User: Which surface of the target does this nanobody cover? The target is a LytR C-terminal domain-containing protein from Ignavibacteria, possibly just one domain of it.

Target sequence: MSYNLYSKLLPFNSGNKEIISTNSPTTKIQVEVLNGCGVSGIANRLTDFLREKSFDVVNMGNYRSFEIDNSIVIDRSGKLIYAQVIADSIGLNRSNIIQQINKEYLLDVTIILGNDYSQLVPLKKRS

Starting nanobody: EVQLVESGGGLVQAGGSLRLSCVASGITIDGLVLAWYRQPPGNERDWVATIWLNYALYADSVKGRFTVSRDNAKNTLYLQMNSLEPEDTATYYCWDDDNDIWGQGTLVTVSS

Predicted starting complex, target first:
């Protein structure tokens, strides 16, 4: 049962210039950002980008290893489309999406940043 | 009472097109994660497509031929099926992933 005490928001406007208020549809996607490459501050930088896009980053930390070569997006809730939206938003290839569903985490998507982090759209270095 | 009702199935020649509809009642589809599944005769139910807002995912077997869409004003989910093949023969179901509600299905038969 979905009850709407909240106002519904339209999808993002064409052109994507501004995010409508705190009721943006992307606030439904609960995200965890983990540093898997050991670069100081990189999870914070991605978190700032995601929050600017109104994603709900609910946890940020270190992965248990800093030896992740390729960044990974993990579907935790079974709503694979949320993982796709995240991957597209950060410029990660959809082939790097995996499913490891665990509803006890109470979140939708985990991102593990790897050594390829500088290839991701929000983390690219200006040459 | 929450219901999803599929329609638009039928017999179609290979190479043809059909548009399936899934009308929701008792809930508003805006903001929901909605999907199409299909069950070929004698087989397990297979995922076809998922839509959320203006984002969509497709199974590899239908990519480029099928398009999922919705009309919030009509509270209706659609599946446009083009270039149909006999292997697309199945009962098609819509699914509300957020509330775990299934429709009763609509049969699509593709003849050669």
């Amino acid at each position: 049962m979905s009850y709407n005490l909240y106002s519904k928001l339209l999808p993002f406007n064409s052109g994507n210039k501004e995010i409508i208020s705190t009721n943006s549809p992307t606030t439904k996607i609960q995200v965890e950002v983990l540093n898997g490459c050991g670069v100081s501050g990189i999870a914070n930088r991605l978190t700032d980008f995601l929050r600017e896009k109104s994603f709900d980053v609910v946890n940020m930390g270190n992965y248990r290893s800093f030896e992740i070569d390729n960044s990974i997006v993990i579907d935790r809730s079974g709503k694979l489309i949320y993982a796709q939206v995240i991957a597209d938003s950060i410029g990660l290839n959809r082939s790097n999406i995996i499913q490891q569903i665990n509803k006890e985490y109470l979140l939708d998507v985990t991102i593990i940043l790897g050594n390829d982090y500088s290839q991701l759209v929000p983390l690219k270095k200006r040459s | 009472e929450v219901q999803l009702v599929e329609s638009g199935g039928g017999l179609v020649q290979a190479g043809g097109s059909l548009r399936l509809s899934c009308v929701a009642s008792g809930i508003t589809i805006d903001g929901l994660v909605l999907a199409w599944y299909r069950q070929p005769p004698g087989n397990e139910r297979d995922w076809v497509a998922t839509i959320w807002l203006n984002y969509a995912l497709y199974a590899d077997s239908v990519k480029g031929r099928f398009t999922v869409s919705r009309d919030n004003a009509k509270n209706t989910l659609y599946l446009q099926m083009n270039s149909l093949e006999p292997e697309d023969t199945a009962t098609y179901y819509c699914w509300d992933d957020d509330n775990d509600i299934w429709g009763q299905g609509t049969l699509v038969t593709v003849s050669s």

Expert: It covers a largely helical patch. The target's Pro25, Ile29, Leu80, Ile81, Tyr82 and Val85 offer mostly nonpolar surface, met by the binder's CDR2 loop and by Val33 in CDR1. The target's Lys28 and Lys79 add positive charge and face CDR1 and CDR3. Numbering is sequential along each chain, with no antibody scheme.

All structures and binding changes here are predictions, not measurements. Each step makes one or more substitutions in the template, meaning the best design so far, and is judged against it.

User: Does the D98Q variant hold onto the target as well as the starting design?

Expert: No, it is predicted to hold on far less well. The binder's Asp98, in CDR3, forms a salt bridge with the target's Lys79, and with glutamine there the complex cannot be placed reliably. Glutamine can hydrogen-bond but is neutral, so the lost charge is the likely cause.

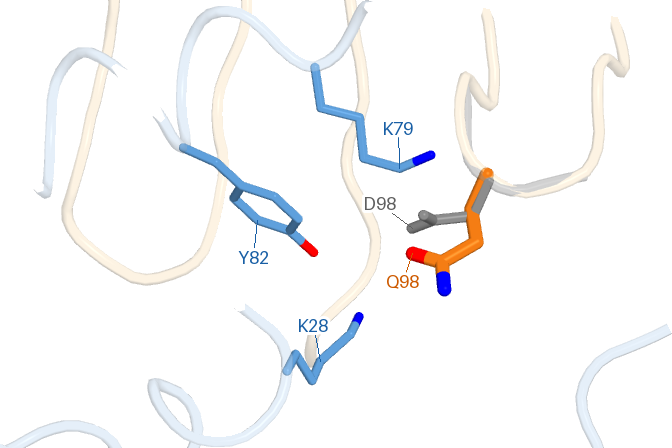
D98Q laid onto the template's pose near Lys28, Lys79 and Tyr82, with the old side chain gray, the new one orange and target residues blue. Only one of the repeated predictions is pictured each time, with dashes for its possible hydrogen bonds; the discussion ignores those that don't recur across predictions.

User: Tell me what V33T does to affinity.

Expert: It lowers predicted affinity. The binder's Val33 rests against the target's Lys79, Ile81 and Tyr82, whereas the threonine variant has no dependable binding mode. Threonine has nearly the same shape but swaps a methyl for a hydroxyl, which may be covered up here without finding a partner.

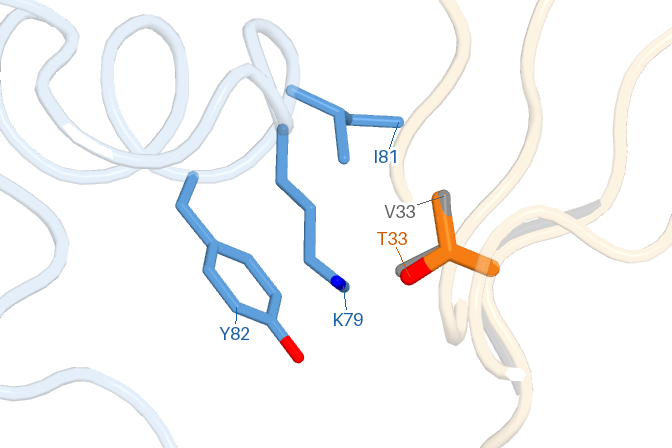
V33T laid onto the template's pose, with the target's Lys79, Ile81 and Tyr82.

User: I'm thinking about A56L with N99R. Worth it?

Expert: Probably not; binding is predicted to fall sharply. The binder's Ala56 in CDR2 only grazes the target's Ile81, and its Asn99 in CDR3 makes no lasting contact, yet the variant's placement becomes uncertain. The old contacts don't explain this, and neither substitution can be singled out.

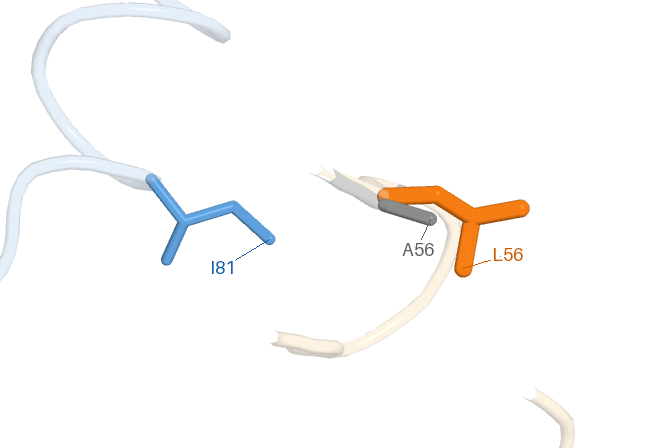
A56L laid onto the template's pose, with the target's Ile81.

User: Would W52Y with L57W be a step backward?

Expert: Yes, modelled binding worsens greatly. In CDR2, Trp52 spans the target's Pro25, Ile29, Ile81, Tyr82 and Val85, while Leu57 meets Leu80, Ile81 and Gln84. No convincing complex emerges afterward. A smaller ring at 52 may leave a gap and a large one at 57 may crowd the helix, but this step cannot separate the two.

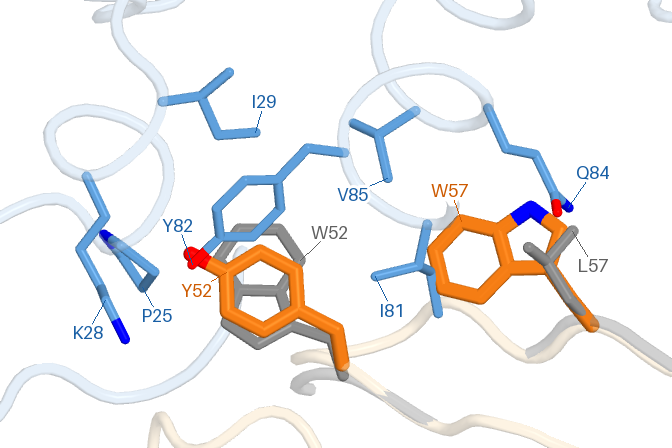
W52Y and L57W laid onto the template's pose, with target residues including Pro25, Ile81, Gln84 and Val85.

User: Does A56T with D98P improve or worsen binding?

Expert: It worsens predicted binding by a wide margin, leaving no trustworthy pose. Threonine replaces an alanine that merely brushes the target's Ile81. Proline removes the charge that pairs with the target's Lys79 and restricts the CDR3 backbone. That fits the D98Q result, though the threonine could contribute too.

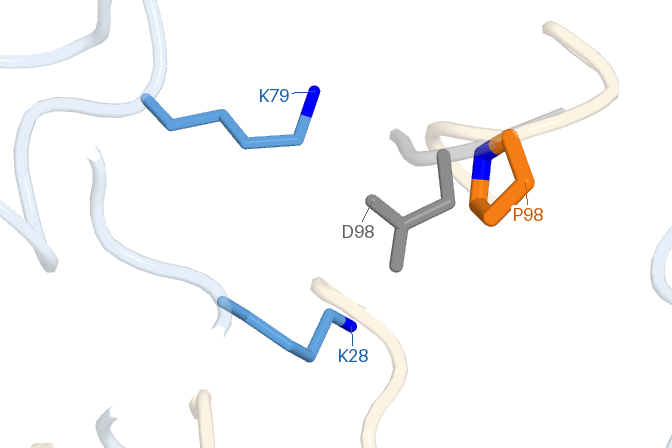
D98P laid onto the template's pose, with the target's Lys28 and Lys79.

User: For W52M, which way does binding move?

Expert: Steeply downward, in the prediction. Tryptophan's broad contact, from the target's Pro25 across to Val85, gives way to an unresolved interface. Methionine is hydrophobic but thin and flexible, so the patch seems to need more than a greasy side chain.

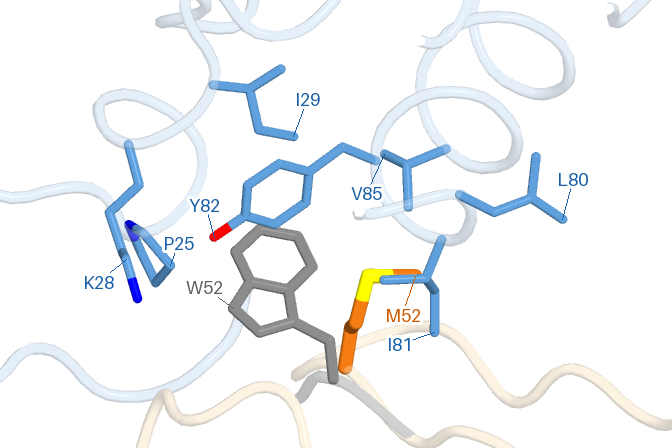
W52M laid onto the template's pose, with target residues including Pro25, Ile29, Ile81, Tyr82 and Val85.

User: Does the T28H variant hold on as well as the template?

Expert: No, it is expected to hold on less well. Neither threonine nor histidine at this CDR1 position keeps steady contact with the target, but the binder shifts its seating. The effect may be indirect, through the loop's shape; the contacts offer no explanation.

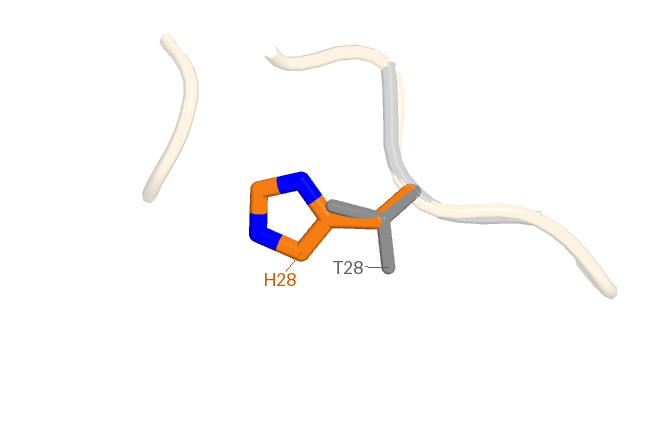
T28H with the old binder laid onto the new pose, and no target residue close enough to be drawn.

User: What do T50I and W52L together do to affinity?

Expert: They lower predicted affinity considerably. The binder's Thr50, in CDR2, lies against the target's Ile81, which Trp52 also covers. With both replaced, no reliable arrangement is found. Leucine offers less surface than tryptophan, and isoleucine adds bulk beside Ile81, so either could be disruptive.

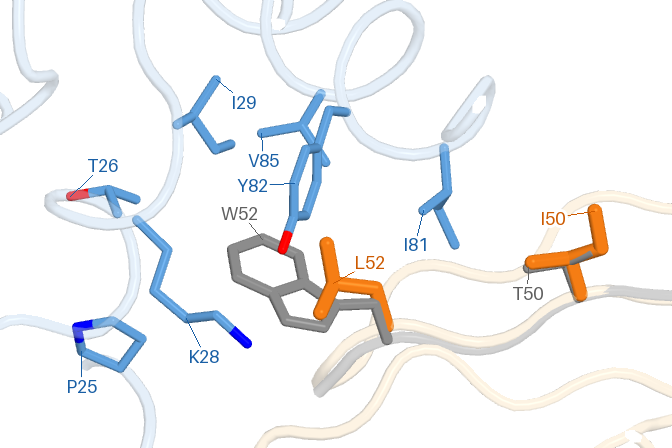
T50I and W52L laid onto the template's pose, with target residues including Pro25, Ile81, Tyr82 and Val85.

User: Is W52L worth making by itself?

Expert: Probably not; binding is predicted to fall, though less than with the pair. The pose is again uncertain, plausibly because leucine cannot reach across the target's patch from Pro25 to Val85 as tryptophan does. The milder loss suggests that T50I adds harm, at least alongside Leu52.

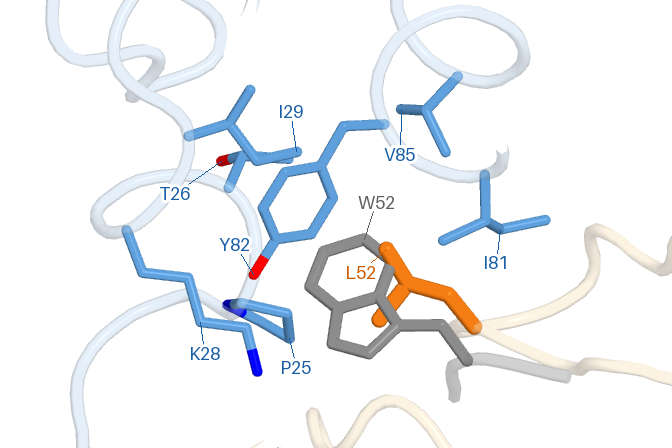
W52L in close-up, with target residues including Pro25, Ile29, Ile81, Tyr82 and Val85.

User: Would V33Y set the binder back?

Expert: No, it is a predicted step forward. The binder's Tyr33 keeps valine's contacts with the target's Lys79, Ile81 and Tyr82, and adds hydrogen bonds to the backbone of Leu80 and Ile81. The pose shifts, and the binder's Leu57 loses touch with the target's Gln84.

Tyrosine's ring probably preserves the packing while carrying its hydroxyl out to backbone partners that the short threonine could not reach. V33Y joins the template.

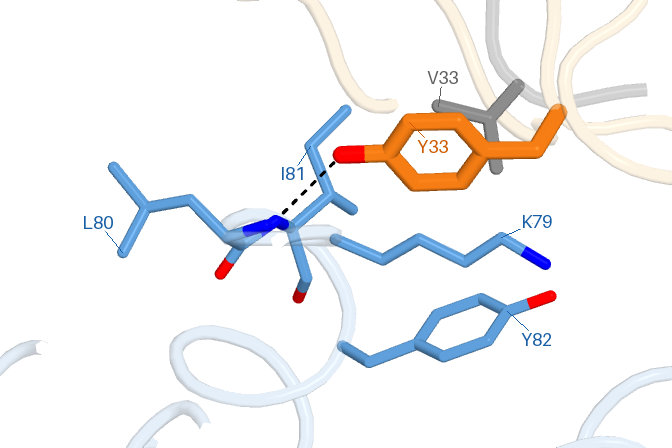
V33Y in close-up, with the target's Lys79, Leu80, Ile81 and Tyr82.

User: Can you tell me whether D98S improves or worsens binding?

Expert: It worsens computed binding. In the new template, the binder's Asp98 forms salt bridges with both Lys28 and Lys79 of the target, whereas serine makes no steady contact. The binder moves, and its Gly31 loses a backbone hydrogen bond to the target's Lys28. As with glutamine, a polar but neutral side chain appears to be a poor substitute for the acid.

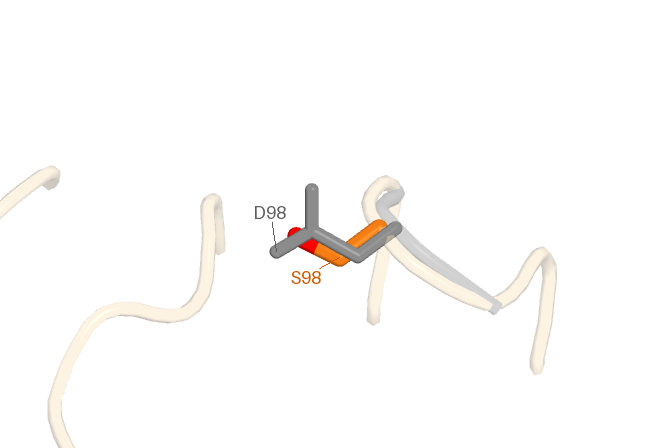
D98S with the old binder laid onto the new pose, and no target residue close enough to be drawn.

User: Give me the direction of any change for W52K with Y55D.

Expert: Downward: predicted binding deteriorates badly. The binder's Trp52 and its CDR2 neighbor Tyr55 both cover the target's Ile81 and Val85, and no credible complex remains without them. Charged groups are costly to strip of water, so they likely suit this nonpolar surface poorly. Each one's share is unknown.

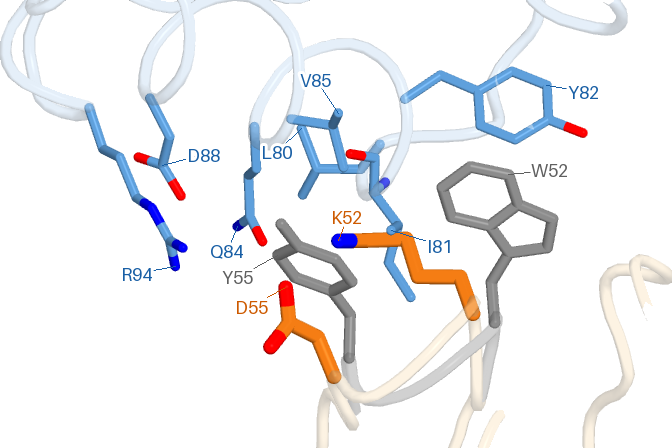
W52K and Y55D laid onto the template's pose, with target residues including Ile81, Val85, Asp88 and Arg94.

User: With Y33R and L57F, does the binder keep its grip?

Expert: No, the predicted grip is much weaker, and the binding mode is unclear. Arginine replaces the tyrosine that bonds to the target's backbone and brings positive charge near the target's Lys79. Phenylalanine puts a rigid ring where leucine fits against Leu80 and Ile81. Either could be responsible.

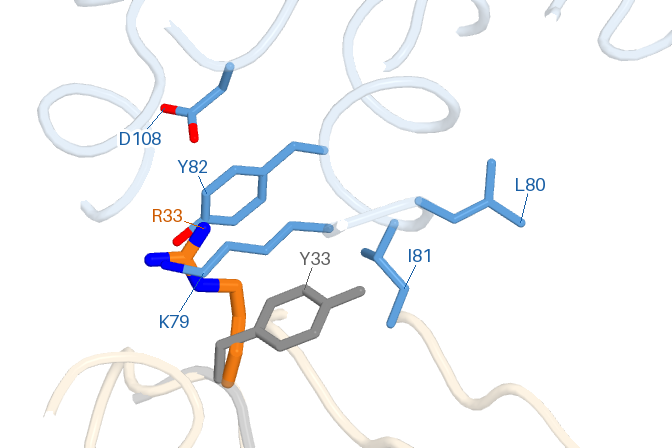
Y33R laid onto the template's pose, with the target's Lys79, Leu80, Ile81, Tyr82 and Asp108.

User: Tell me how W52N affects affinity.

Expert: It lowers modelled affinity drastically, with no settled pose. Asparagine is small and polar, so it would presumably leave bare much of the target surface that tryptophan covers, including Ile29, Ile81 and Val85.

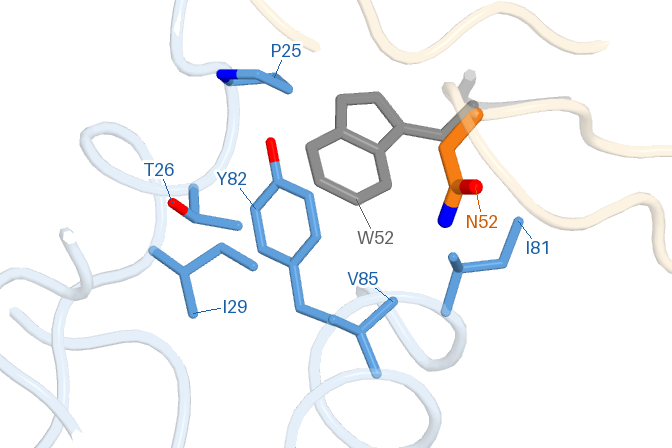
W52N laid onto the template's pose, with target residues including Pro25, Ile29, Ile81, Tyr82 and Val85.

User: I'm considering A56G. Is it worthwhile?

Expert: Not for binding; essentially no change is expected. Alanine and glycine both just skim the target's Ile81, so the methyl group seems to contribute little. The template keeps Ala56.

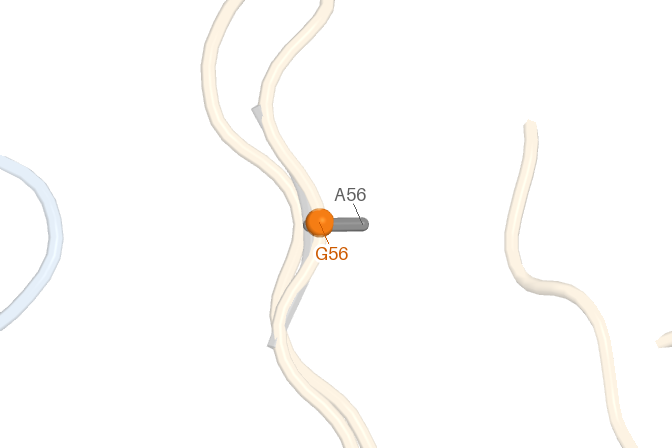
A56G with the old binder laid onto the new pose, and no target residue close enough to be drawn.

User: Would G31I with L53V be a move backward?

Expert: No, predicted binding improves. In CDR1, Gly31 offers a backbone hydrogen bond to the target's Lys28; isoleucine instead lies against Pro25 and Lys28. In CDR2, the smaller Val53 maintains leucine's contact with Pro25.

Extra nonpolar contact with the proline ring and the lysine's carbon chain is a plausible source of the gain, but neither substitution is tested alone. Both enter the template.

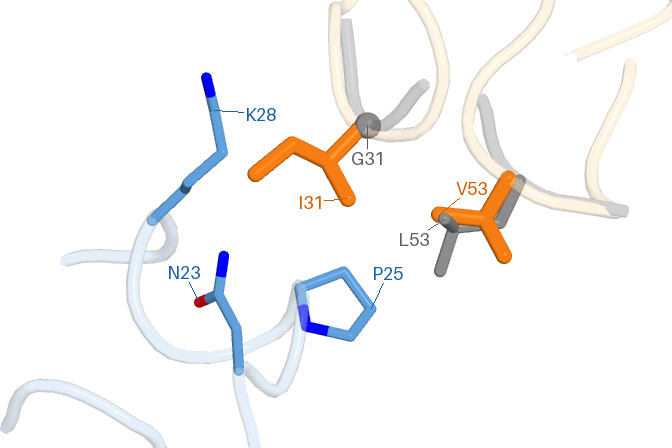
G31I and L53V in close-up, with the target's Asn23, Pro25 and Lys28.

User: On this template, does W52Y alone improve or worsen binding?

Expert: It worsens predicted binding severely, and the complex is no longer well defined. Tyrosine is aromatic, but its single ring probably cannot fill the space that tryptophan occupies among the target's Pro25, Ile29, Ile81, Tyr82 and Val85. Its hydroxyl may also fit poorly there.

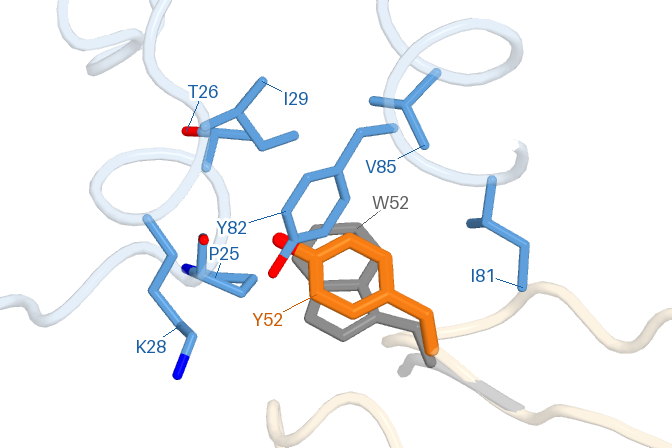
W52Y laid onto the template's pose, with target residues including Pro25, Ile29, Ile81, Tyr82 and Val85.

User: For L57P, what is the direction of any change?

Expert: Sharply downward, by prediction. The binder's Leu57 nestles against the target's Leu80 and Ile81, while the proline variant cannot be positioned with confidence. Proline has a shorter reach and lacks a backbone NH, so it may both lose the contact and distort the end of CDR2.

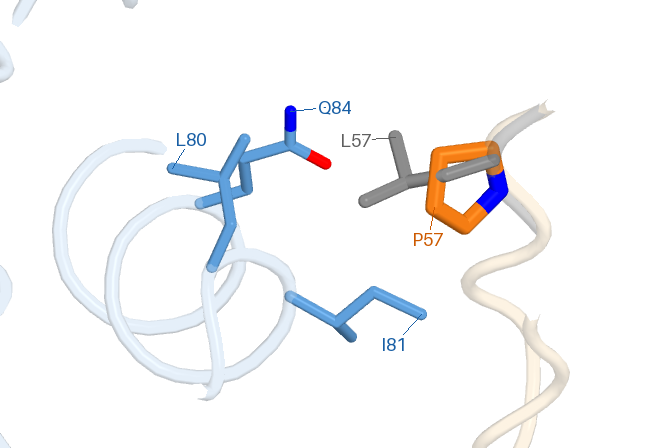
L57P laid onto the template's pose, with the target's Leu80, Ile81 and Gln84.

User: Does the variant with Y33I and Y55V hold on as well as before?

Expert: No, it is predicted to hold on much less well, and its pose is doubtful. Isoleucine lacks the hydroxyl with which Tyr33 can bond to the target's Leu80 and Ile81 backbone, and valine offers less cover for Ile81 and Val85 than Tyr55. Both losses may matter, but they cannot be told apart here.

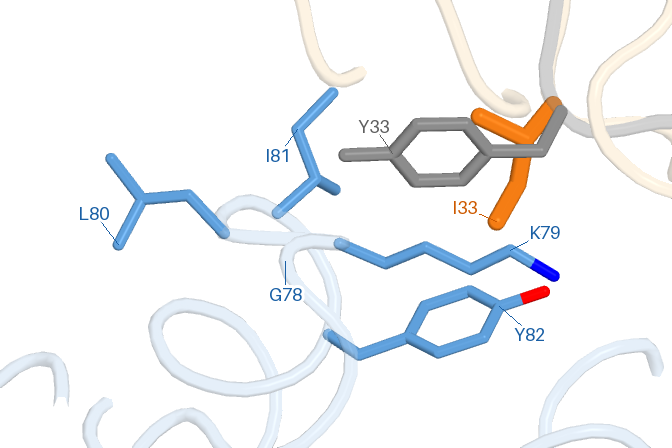
Y33I laid onto the template's pose, with the target's Gly78, Lys79, Leu80, Ile81 and Tyr82.

User: Which design comes out best overall?

Expert: The one carrying G31I, V33Y and L53V. Its predicted binding is far better than the starting design's, although the modelled interface is only moderately certain.

Final nanobody: EVQLVESGGGLVQAGGSLRLSCVASGITIDILYLAWYRQPPGNERDWVATIWVNYALYADSVKGRFTVSRDNAKNTLYLQMNSLEPEDTATYYCWDDDNDIWGQGTLVTVSS

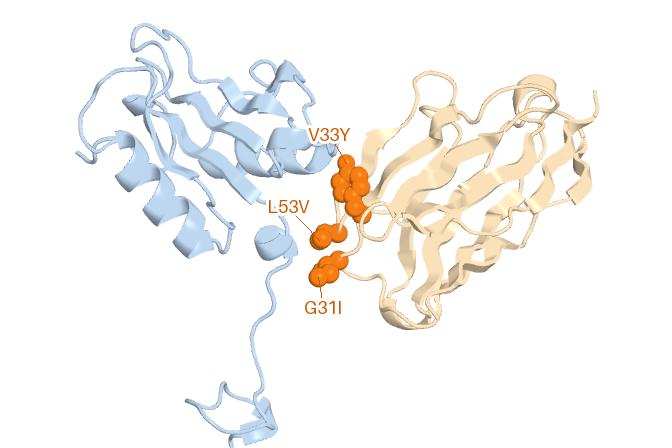
The whole final complex, with the target pale blue, the binder pale orange and side chains that differ from the start as orange spheres.

User: What does this target want from a binder?

Expert: The predictions favor broad hydrophobic cover around the target's Ile81, with polar partners alongside. Binder position 52 favors tryptophan over every alternative tried. Position 33 favors tyrosine, which combines packing with hydrogen bonds to the target's backbone. Position 98 favors the negative charge of aspartate, facing the target's Lys28 and Lys79, with the binder's Asp97 also resting against Lys79.

Around these, the best design has Ile31 and Val53 against the target's Pro25, favored as a pair. It keeps Tyr55 and Leu57 along the helix bearing Ile81, though the evidence for Tyr55 comes only from combined substitutions.

The predictions argue against shrinking Trp52, neutralizing Asp98, and placing threonine at 33 or proline at 57. Charges over the nonpolar patch and bulkier residues at 50, 56 or 57 also look unfavorable, but appear only in combinations. Even positions away from the target deserve care, since histidine at binder position 28 weakens predicted binding without any steady contact.